User: The target is a bacterial PIN domain-containing protein.

Target sequence: MATYLDTNYLVRFLTKDIKVQAETAKKIIENDKIYIANIVLAEVVYILETHYKANKKELCNVLISLIKQPNVSTSSFVPLSLNIYKNERVSFYDSLLLAEVLNSKSQLKSFDKKLLKTHSKYK

Starting binder: SEEEERERREKREELRELLKEFEEALDERDEVKEELKKSSGSSSESLWGRLITVMFKLALNSNEIKRLMKELGDADEEDEEKYAKLKKRFR

Modelled complex:
Amino acid sequence: MATYLDTNYLVRFLTKDIKVQAETAKKIIENDKIYIANIVLAEVVYILETHYKANKKELCNVLISLIKQPNVSTSSFVPLSLNIYKNERVSFYDSLLLAEVLNSKSQLKSFDKKLLKTHSKYK
Amino acid sequence: SEEEERERREKREELRELLKEFEEALDERDEVKEELKKSSGSSSESLWGRLITVMFKLALNSNEIKRLMKELGDADEEDEEKYAKLKKRFR
Repeated sequence: MATYLDTNYLVRFLTKDIKVQAETAKKIIENDKIYIANIVLAEVVYILETHYKANKKELCNVLISLIKQPNVSTSSFVPLSLNIYKNERVSFYDSLLLAEVLNSKSQLKSFDKKLLKTHSKYK
Repeated sequence: SEEEERERREKREELRELLKEFEEALDERDEVKEELKKSSGSSSESLWGRLITVMFKLALNSNEIKRLMKELGDADEEDEEKYAKLKKRFR
């Protein structure tokens, strides 16, 4: 049975800016079988980049390391989405979409030529 | 102006403190990585938490160092050289 975390649990764990909450989150993240929903992951990326000014590539490396832990689960295409986001000039929302489309071997229709170009690169 | 010069001096001191913190965090990251190589089983889960959080601290510090060096524009050659070595170590 998986424990789902909201955005603030992950933010507190990583930043430790609110010490009591960071310690609580740390205990859960280290001891539970946890699941990170795509919507939570997207919000975490946004907050850590825009409010905490984390470097995009390093943030992707941090998140990749987190989801590689044996007690942490995500959608199967999330590692691909983080790799696309790390290496391409697209939003993280676009990288999630691309990863899902690629993982399901589906067609992508868009009016955004950059998104289509990125999709073709990873096909 | 005297106020501008004081502000630049304060930023240089802040930069040097951040470089020290960055180096210490890199040392901790390397120490945790070495401990992870030696450990097996349950102790590795606790070490992974330390590794993840120190990696995030490095991500924040590296950005702040870059910002300060850009604002200073003429950072000390010694400070620039130290950052270049640490950045390569960070990758």

Reply: All structures and binding effects here are computed, not measured, and may be mistaken.

User: What does E45P/S46K/I52V/K66R do? In the binder's third helix, E45 and S46 graze target E30, I52 packs against target S65, L66 and Q69, and K66 brushes target N55.

Reply: It gives a predicted gain and becomes the baseline. P45 and K46 both settle against target E30, V52 keeps target S65 and L66, and R66 forms a salt bridge with target E58. Binder W48 also reaches target K68 and P70. Pairing with the acidic residues may help, but the substitutions share the credit.

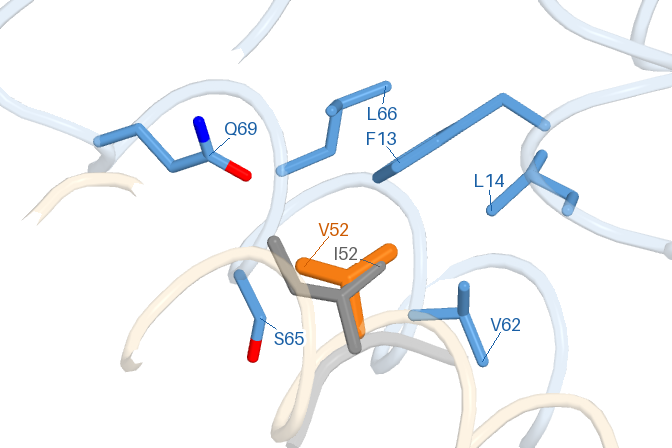
I52V near target S65, L66 and Q69, with the old side chain gray, the new one orange and target residues blue. Throughout, dashed lines are the polar contacts of just the one model drawn; some don't hold up in repeat predictions, and the text doesn't count them.

User: And A59Q/F90G? Both A59 and the fourth helix's F90 rest on target E58.

Reply: This variant is expected to be a weaker binder. Q59 adds contact with target A54 and hydrogen-bonds to the backbone of target N55, but G90 has no lasting contact. Losing the ring may outweigh the new bond, though neither substitution is isolated.

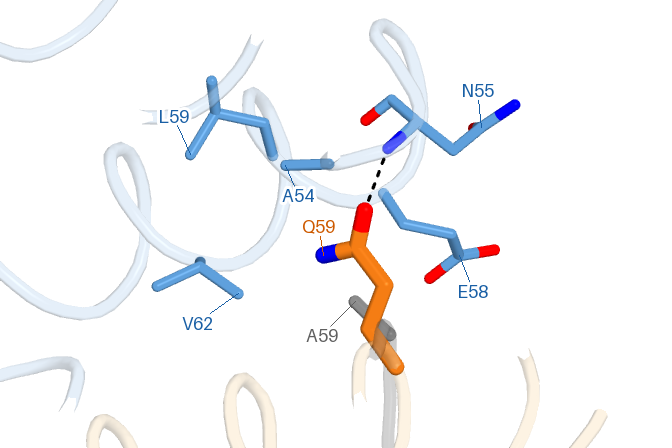
A59Q beside target A54, N55 and E58.

User: What about W48N/N63I? W48 lies against target K68, Q69 and P70, and N63 hydrogen-bonds to the backbone of target K53.

Reply: The predicted loss is large, and the binder sits differently. N48 only skims target Y52, while I63 lands on target F13, K26, I29 and E30. Removing a broad ring and a hydrogen bond probably frees both ends of the helix.

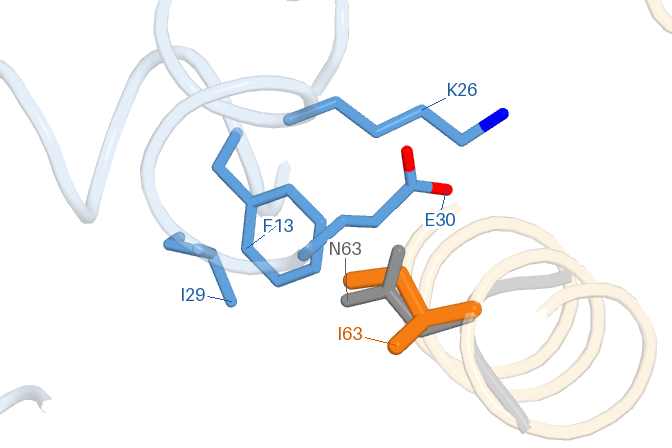
N63I near target F13, K26, I29 and E30, with the old binder laid onto the new pose.

User: How does K46E/M55P fare? K46 touches target E30, and M55 covers target N61, V62 and S65.

Reply: It is expected to bind far more weakly, and no reliable arrangement emerges. A mid-helix proline breaks backbone hydrogen bonding, and glutamate could repel target E30. Either might be responsible.

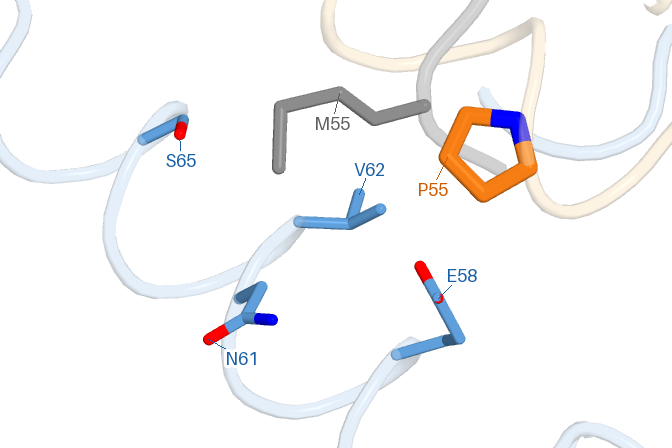
M55P beside target N61, V62 and S65.

User: What happens with T53Y/F90K? T53 meets target F13 and K16, and F90 meets target E58.

Reply: A large loss is predicted, with the binder's placement uncertain. Tyrosine may be too bulky here, or lysine a poor replacement for the ring at 90.

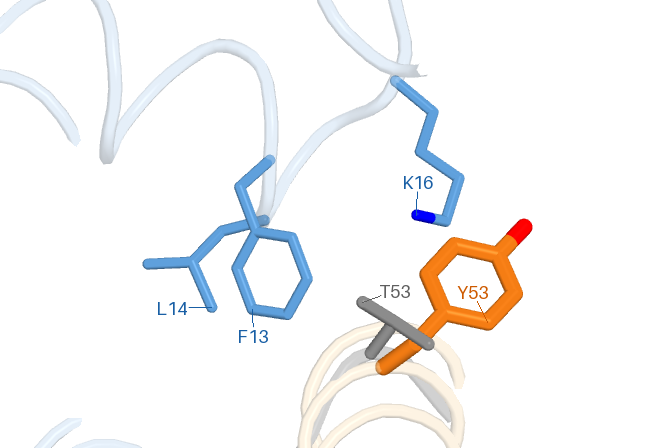
T53Y near target F13, L14 and K16.

User: And R66I, at the arginine paired with target E58?

Reply: That is a predicted loss. I66 makes no persistent contact, and binder F56 slips off target A54, although binder N63 picks up target N55. The missing salt bridge is the likely cause.

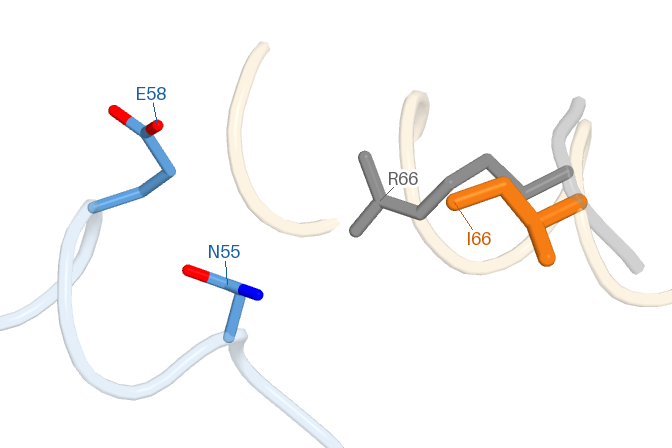
R66I near target N55 and E58.

User: What about S43E? This serine in the second helix only brushes target P70.

Reply: Predicted binding is essentially unchanged, so the baseline stays. E43 has no stable contact, suggesting a position on the fringe of the site.

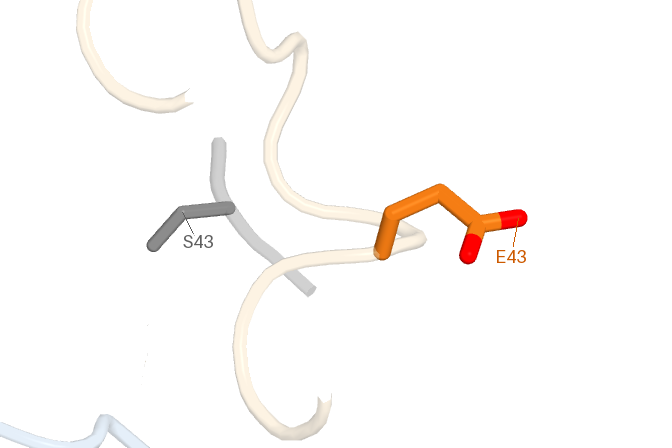
S43E, with the old binder laid onto the new pose and no target residue close enough to draw.

User: What does L60M do? L60 leans on target Y52.

Reply: The variant is expected to be a stronger binder and is the new baseline. M60 keeps target Y52 and reaches target A54, which binder F56 gives up. The longer, flexible chain may fit this edge better while staying hydrophobic.

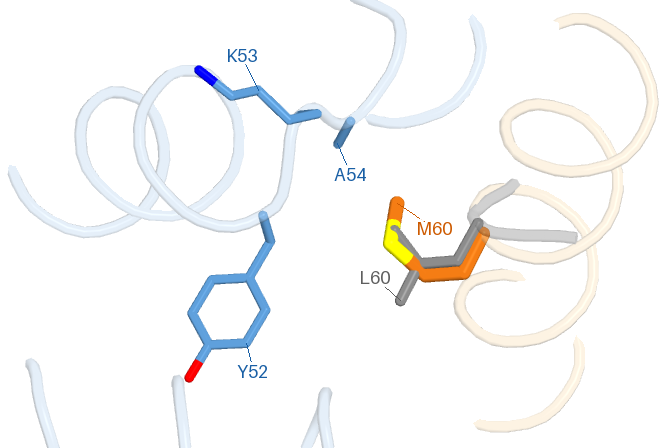
L60M beside target Y52 and A54.

User: How about F56K/N63Y? F56 nestles among target L14, T15, L48 and V62, and N63 bonds to the target K53 backbone.

Reply: Predicted binding falls sharply, leaving no dependable model of the complex. Lysine would bring charge into a largely hydrophobic pocket, and tyrosine probably cannot reproduce asparagine's hydrogen bond.

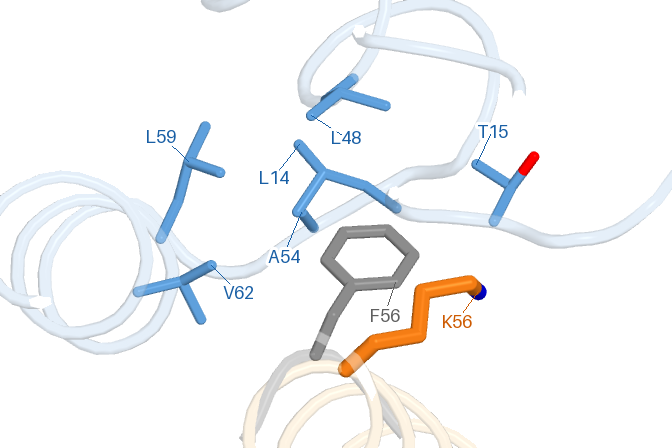
F56K among target L14, T15, L48 and V62, with the variant laid onto the earlier design's pose.

User: And P45G/L51K/M60R/R91Y? P45 contacts target E30 and N71, L51 grazes target S65, M60 contacts target Y52 and A54, and the terminal R91 has no regular partner.

Reply: This is expected to be a much weaker binder, with no clear docking position. Glycine may loosen the helix while charges replace hydrophobic side chains, but the blame cannot be divided.

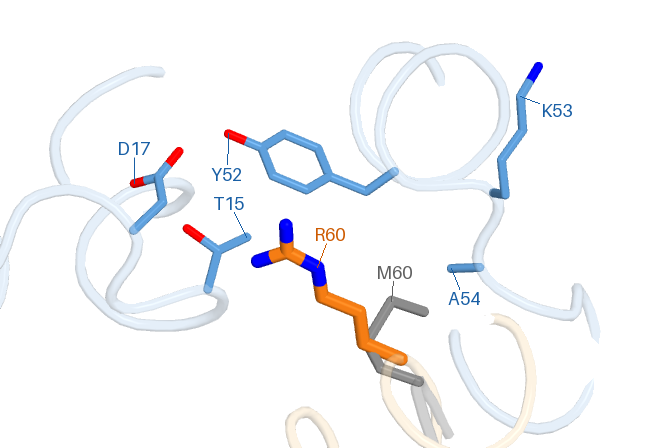
M60R near target Y52, K53 and A54.

User: What does T53E do to the threonine lying against target F13 and K16?

Reply: The prediction is about level, and T53 stays. E53 retains those contacts and forms salt bridges with target K16 and K26, but also approaches target E30. Attraction and repulsion may cancel.

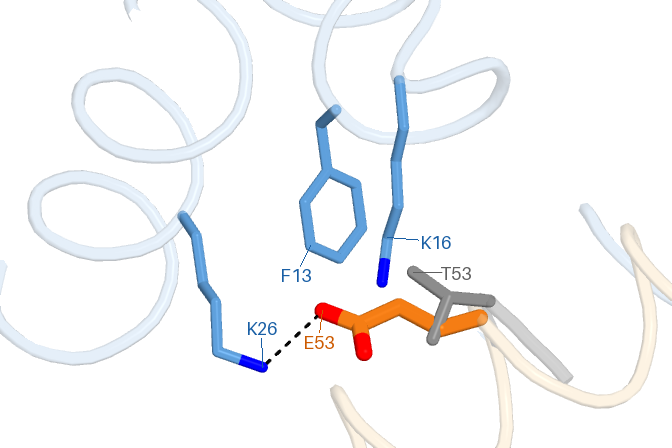
T53E beside target F13, K16 and K26.

User: What about G49A? G49 makes only glancing contact with target F13 and Q69.

Reply: A predicted gain makes this the baseline. A49 packs against target F13, and its backbone hydrogen-bonds to target Q69. The methyl group probably fills a small gap, and alanine also favors a helix more than glycine does.

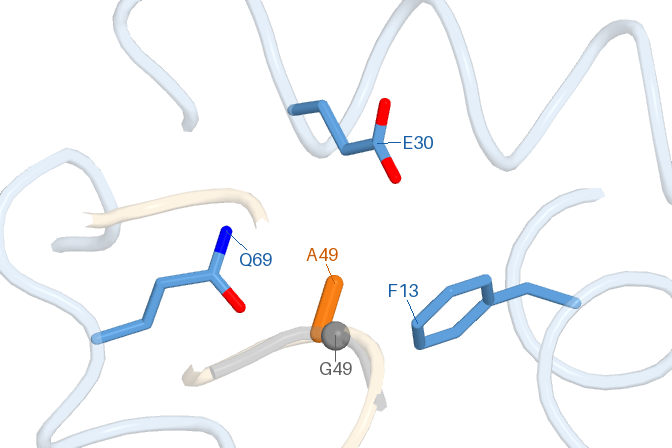
G49A near target F13 and Q69.

User: And S39P/A59M? S39, in the second helix, has no lasting target contact, while A59 touches target E58.

Reply: Stronger binding is expected, and both substitutions are carried forward. M59 spreads over target A54, E58 and L59, although binder M55 releases target S65 and binder M60 releases target A54. P39 stays off the target. Methionine's hydrophobic reach is the more visible explanation, but proline could contribute through the fold.

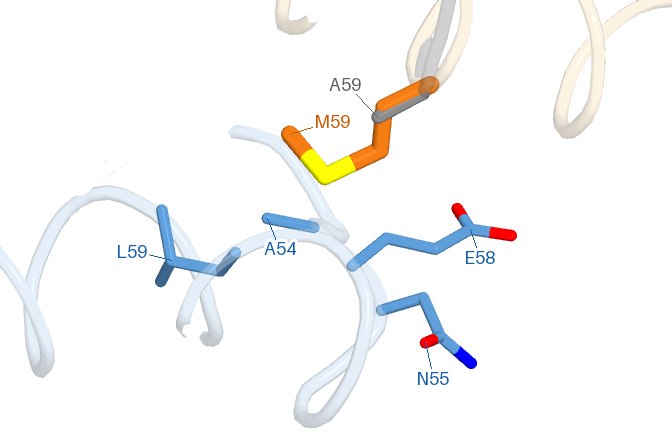
A59M beside target A54, E58 and L59.

User: How does P45Q/K46A/L51F/F90L fare? P45 sits on target E30, P70 and N71, K46 on target E30 and F90 on target E58, while L51 skims target S65.

Reply: It brings a large predicted loss. Q45 hydrogen-bonds to the target E30 backbone but leaves target P70, A46 still touches target E30, F51 packs against target S65, and L90 disengages. The new contacts apparently cannot replace some combination of proline's rigidity, lysine's charge and the ring at 90.

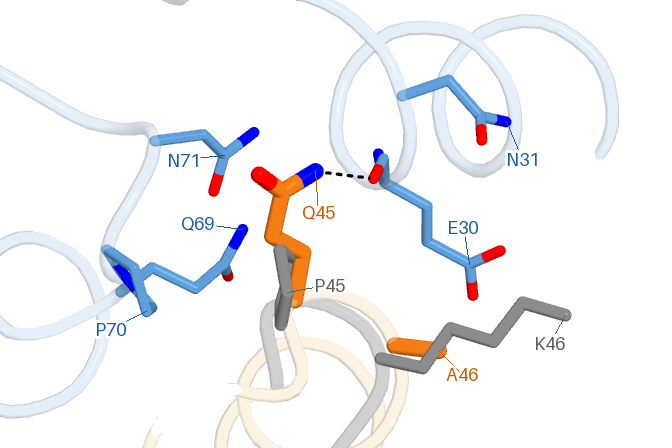
P45Q and K46A near target E30, P70 and N71.

User: What about S43K, at the serine just brushing target P70?

Reply: No real change is predicted, and the baseline holds. K43 also merely grazes target P70, so neither charge seems to matter here.

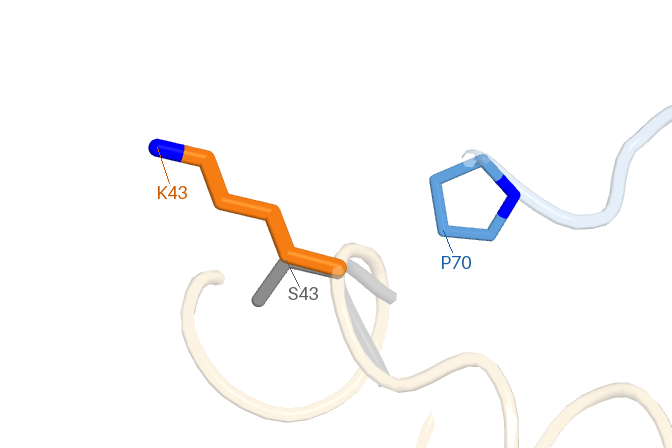
S43K near target P70.

User: And R16K/T53E? Binder R16, in the first helix, has no steady partner, and T53 now rests on target K16.

Reply: Expected binding stays much the same, so neither is kept. The binder's new K16 remains unengaged. E53 again pairs with target K16 and K26, while binder A49 loses target F13. That lost packing, or the cost of stripping water from charges, may offset the salt bridges.

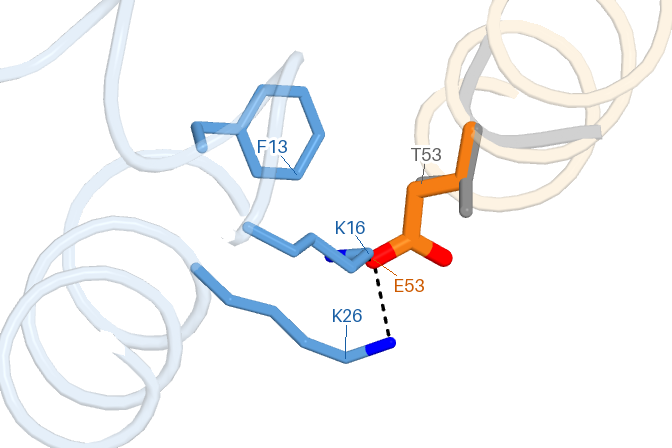
T53E near target F13, K16 and K26.

User: What does F56D do? The ring sits against target L14, T15 and L48.

Reply: The variant is expected to be a far weaker binder and cannot be placed with confidence. Aspartate is too short to fill the pocket and costly to bury. As the only substitution, it points to F56 as an anchor.

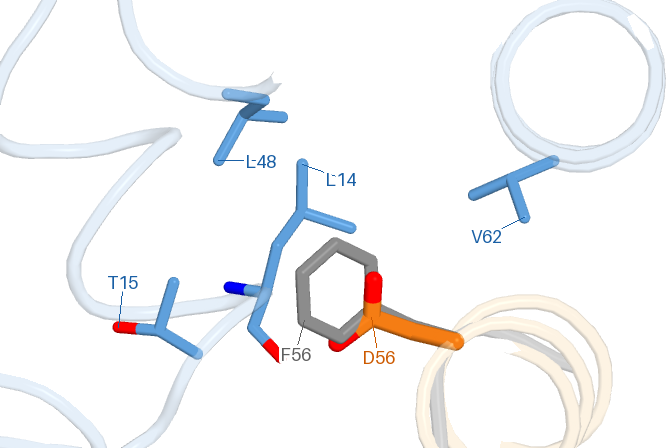
F56D among target L14, T15 and L48, with the variant laid onto the earlier design's pose.

User: How about T53K, where threonine touches target K16?

Reply: The result is a predicted loss. The new lysine packs against target F13 and K16, bringing positive charges together. Repulsion is the likely cause, since glutamate is tolerated here.

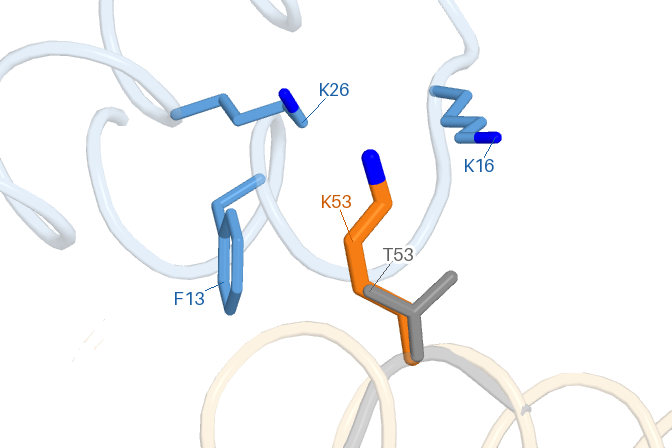
T53K beside target F13, K16 and K26.

User: And P45G alone? P45 lies against target E30, P70 and N71.

Reply: Weaker binding is expected. G45 only skims target E30, Q69 and N71, and target S65 trades contact with binder W48 for binder M55. Proline probably supplies both a packing surface and a rigid start to the helix.

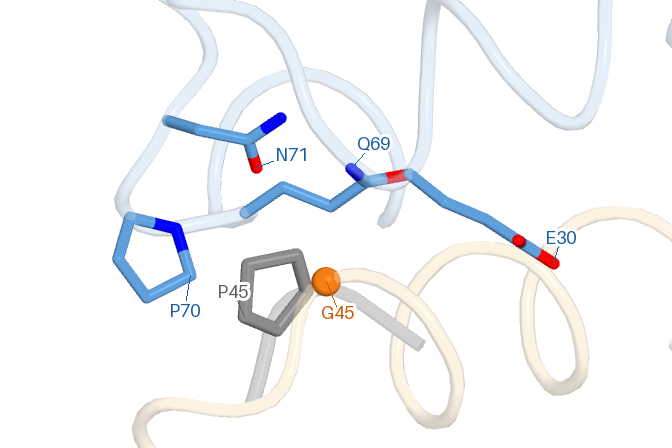
P45G near target E30, P70 and N71.

User: Which design is best overall, and what does this target want?

Reply: The best carries S39P/E45P/S46K/G49A/I52V/A59M/L60M/K66R. It has a confidently modelled interface and a large predicted gain over the start.

Its sequence is: SEEEERERREKREELRELLKEFEEALDERDEVKEELKKPSGSSSPKLWARLVTVMFKLMMNSNEIRRLMKELGDADEEDEEKYAKLKKRFR

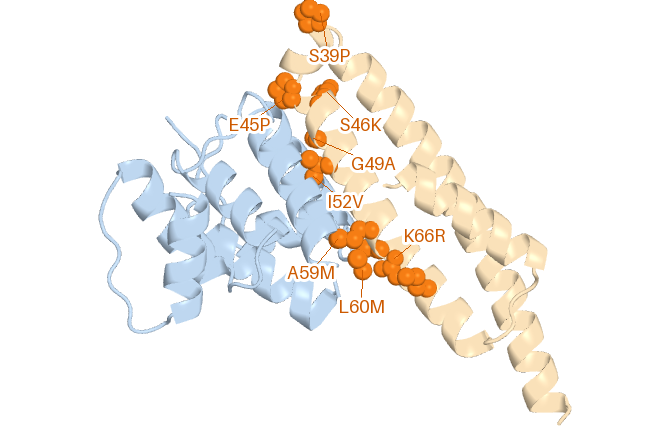
The whole final complex, with the target pale blue, the binder pale orange and side chains that differ from the start as orange spheres.

The predictions favor a mostly hydrophobic face on the binder's third helix, anchored by F56 against target L14, T15 and L48. Single substitutions also support rigid P45 by target P70, small A49 on target F13, flexible M60 on target Y52, and arginine over isoleucine at 66, although its salt bridge is not a steady feature of the final model.

Evidence is less direct for positions changed only in combination. It favors aromatic W48 over target K68 to P70, positive K46 by target E30, and hydrophobic V52, M55 and M59 along the target's E58 to L66 stretch. It also favors N63 bonding to the target K53 backbone and the F90 ring on target E58.

The predictions argue against charge at binder position 56, lysine at 53, glycine at 45 or 49, and probably proline in the middle of this helix. Charge at 43 makes little difference, and extra salt bridges from 53 bring no predicted gain.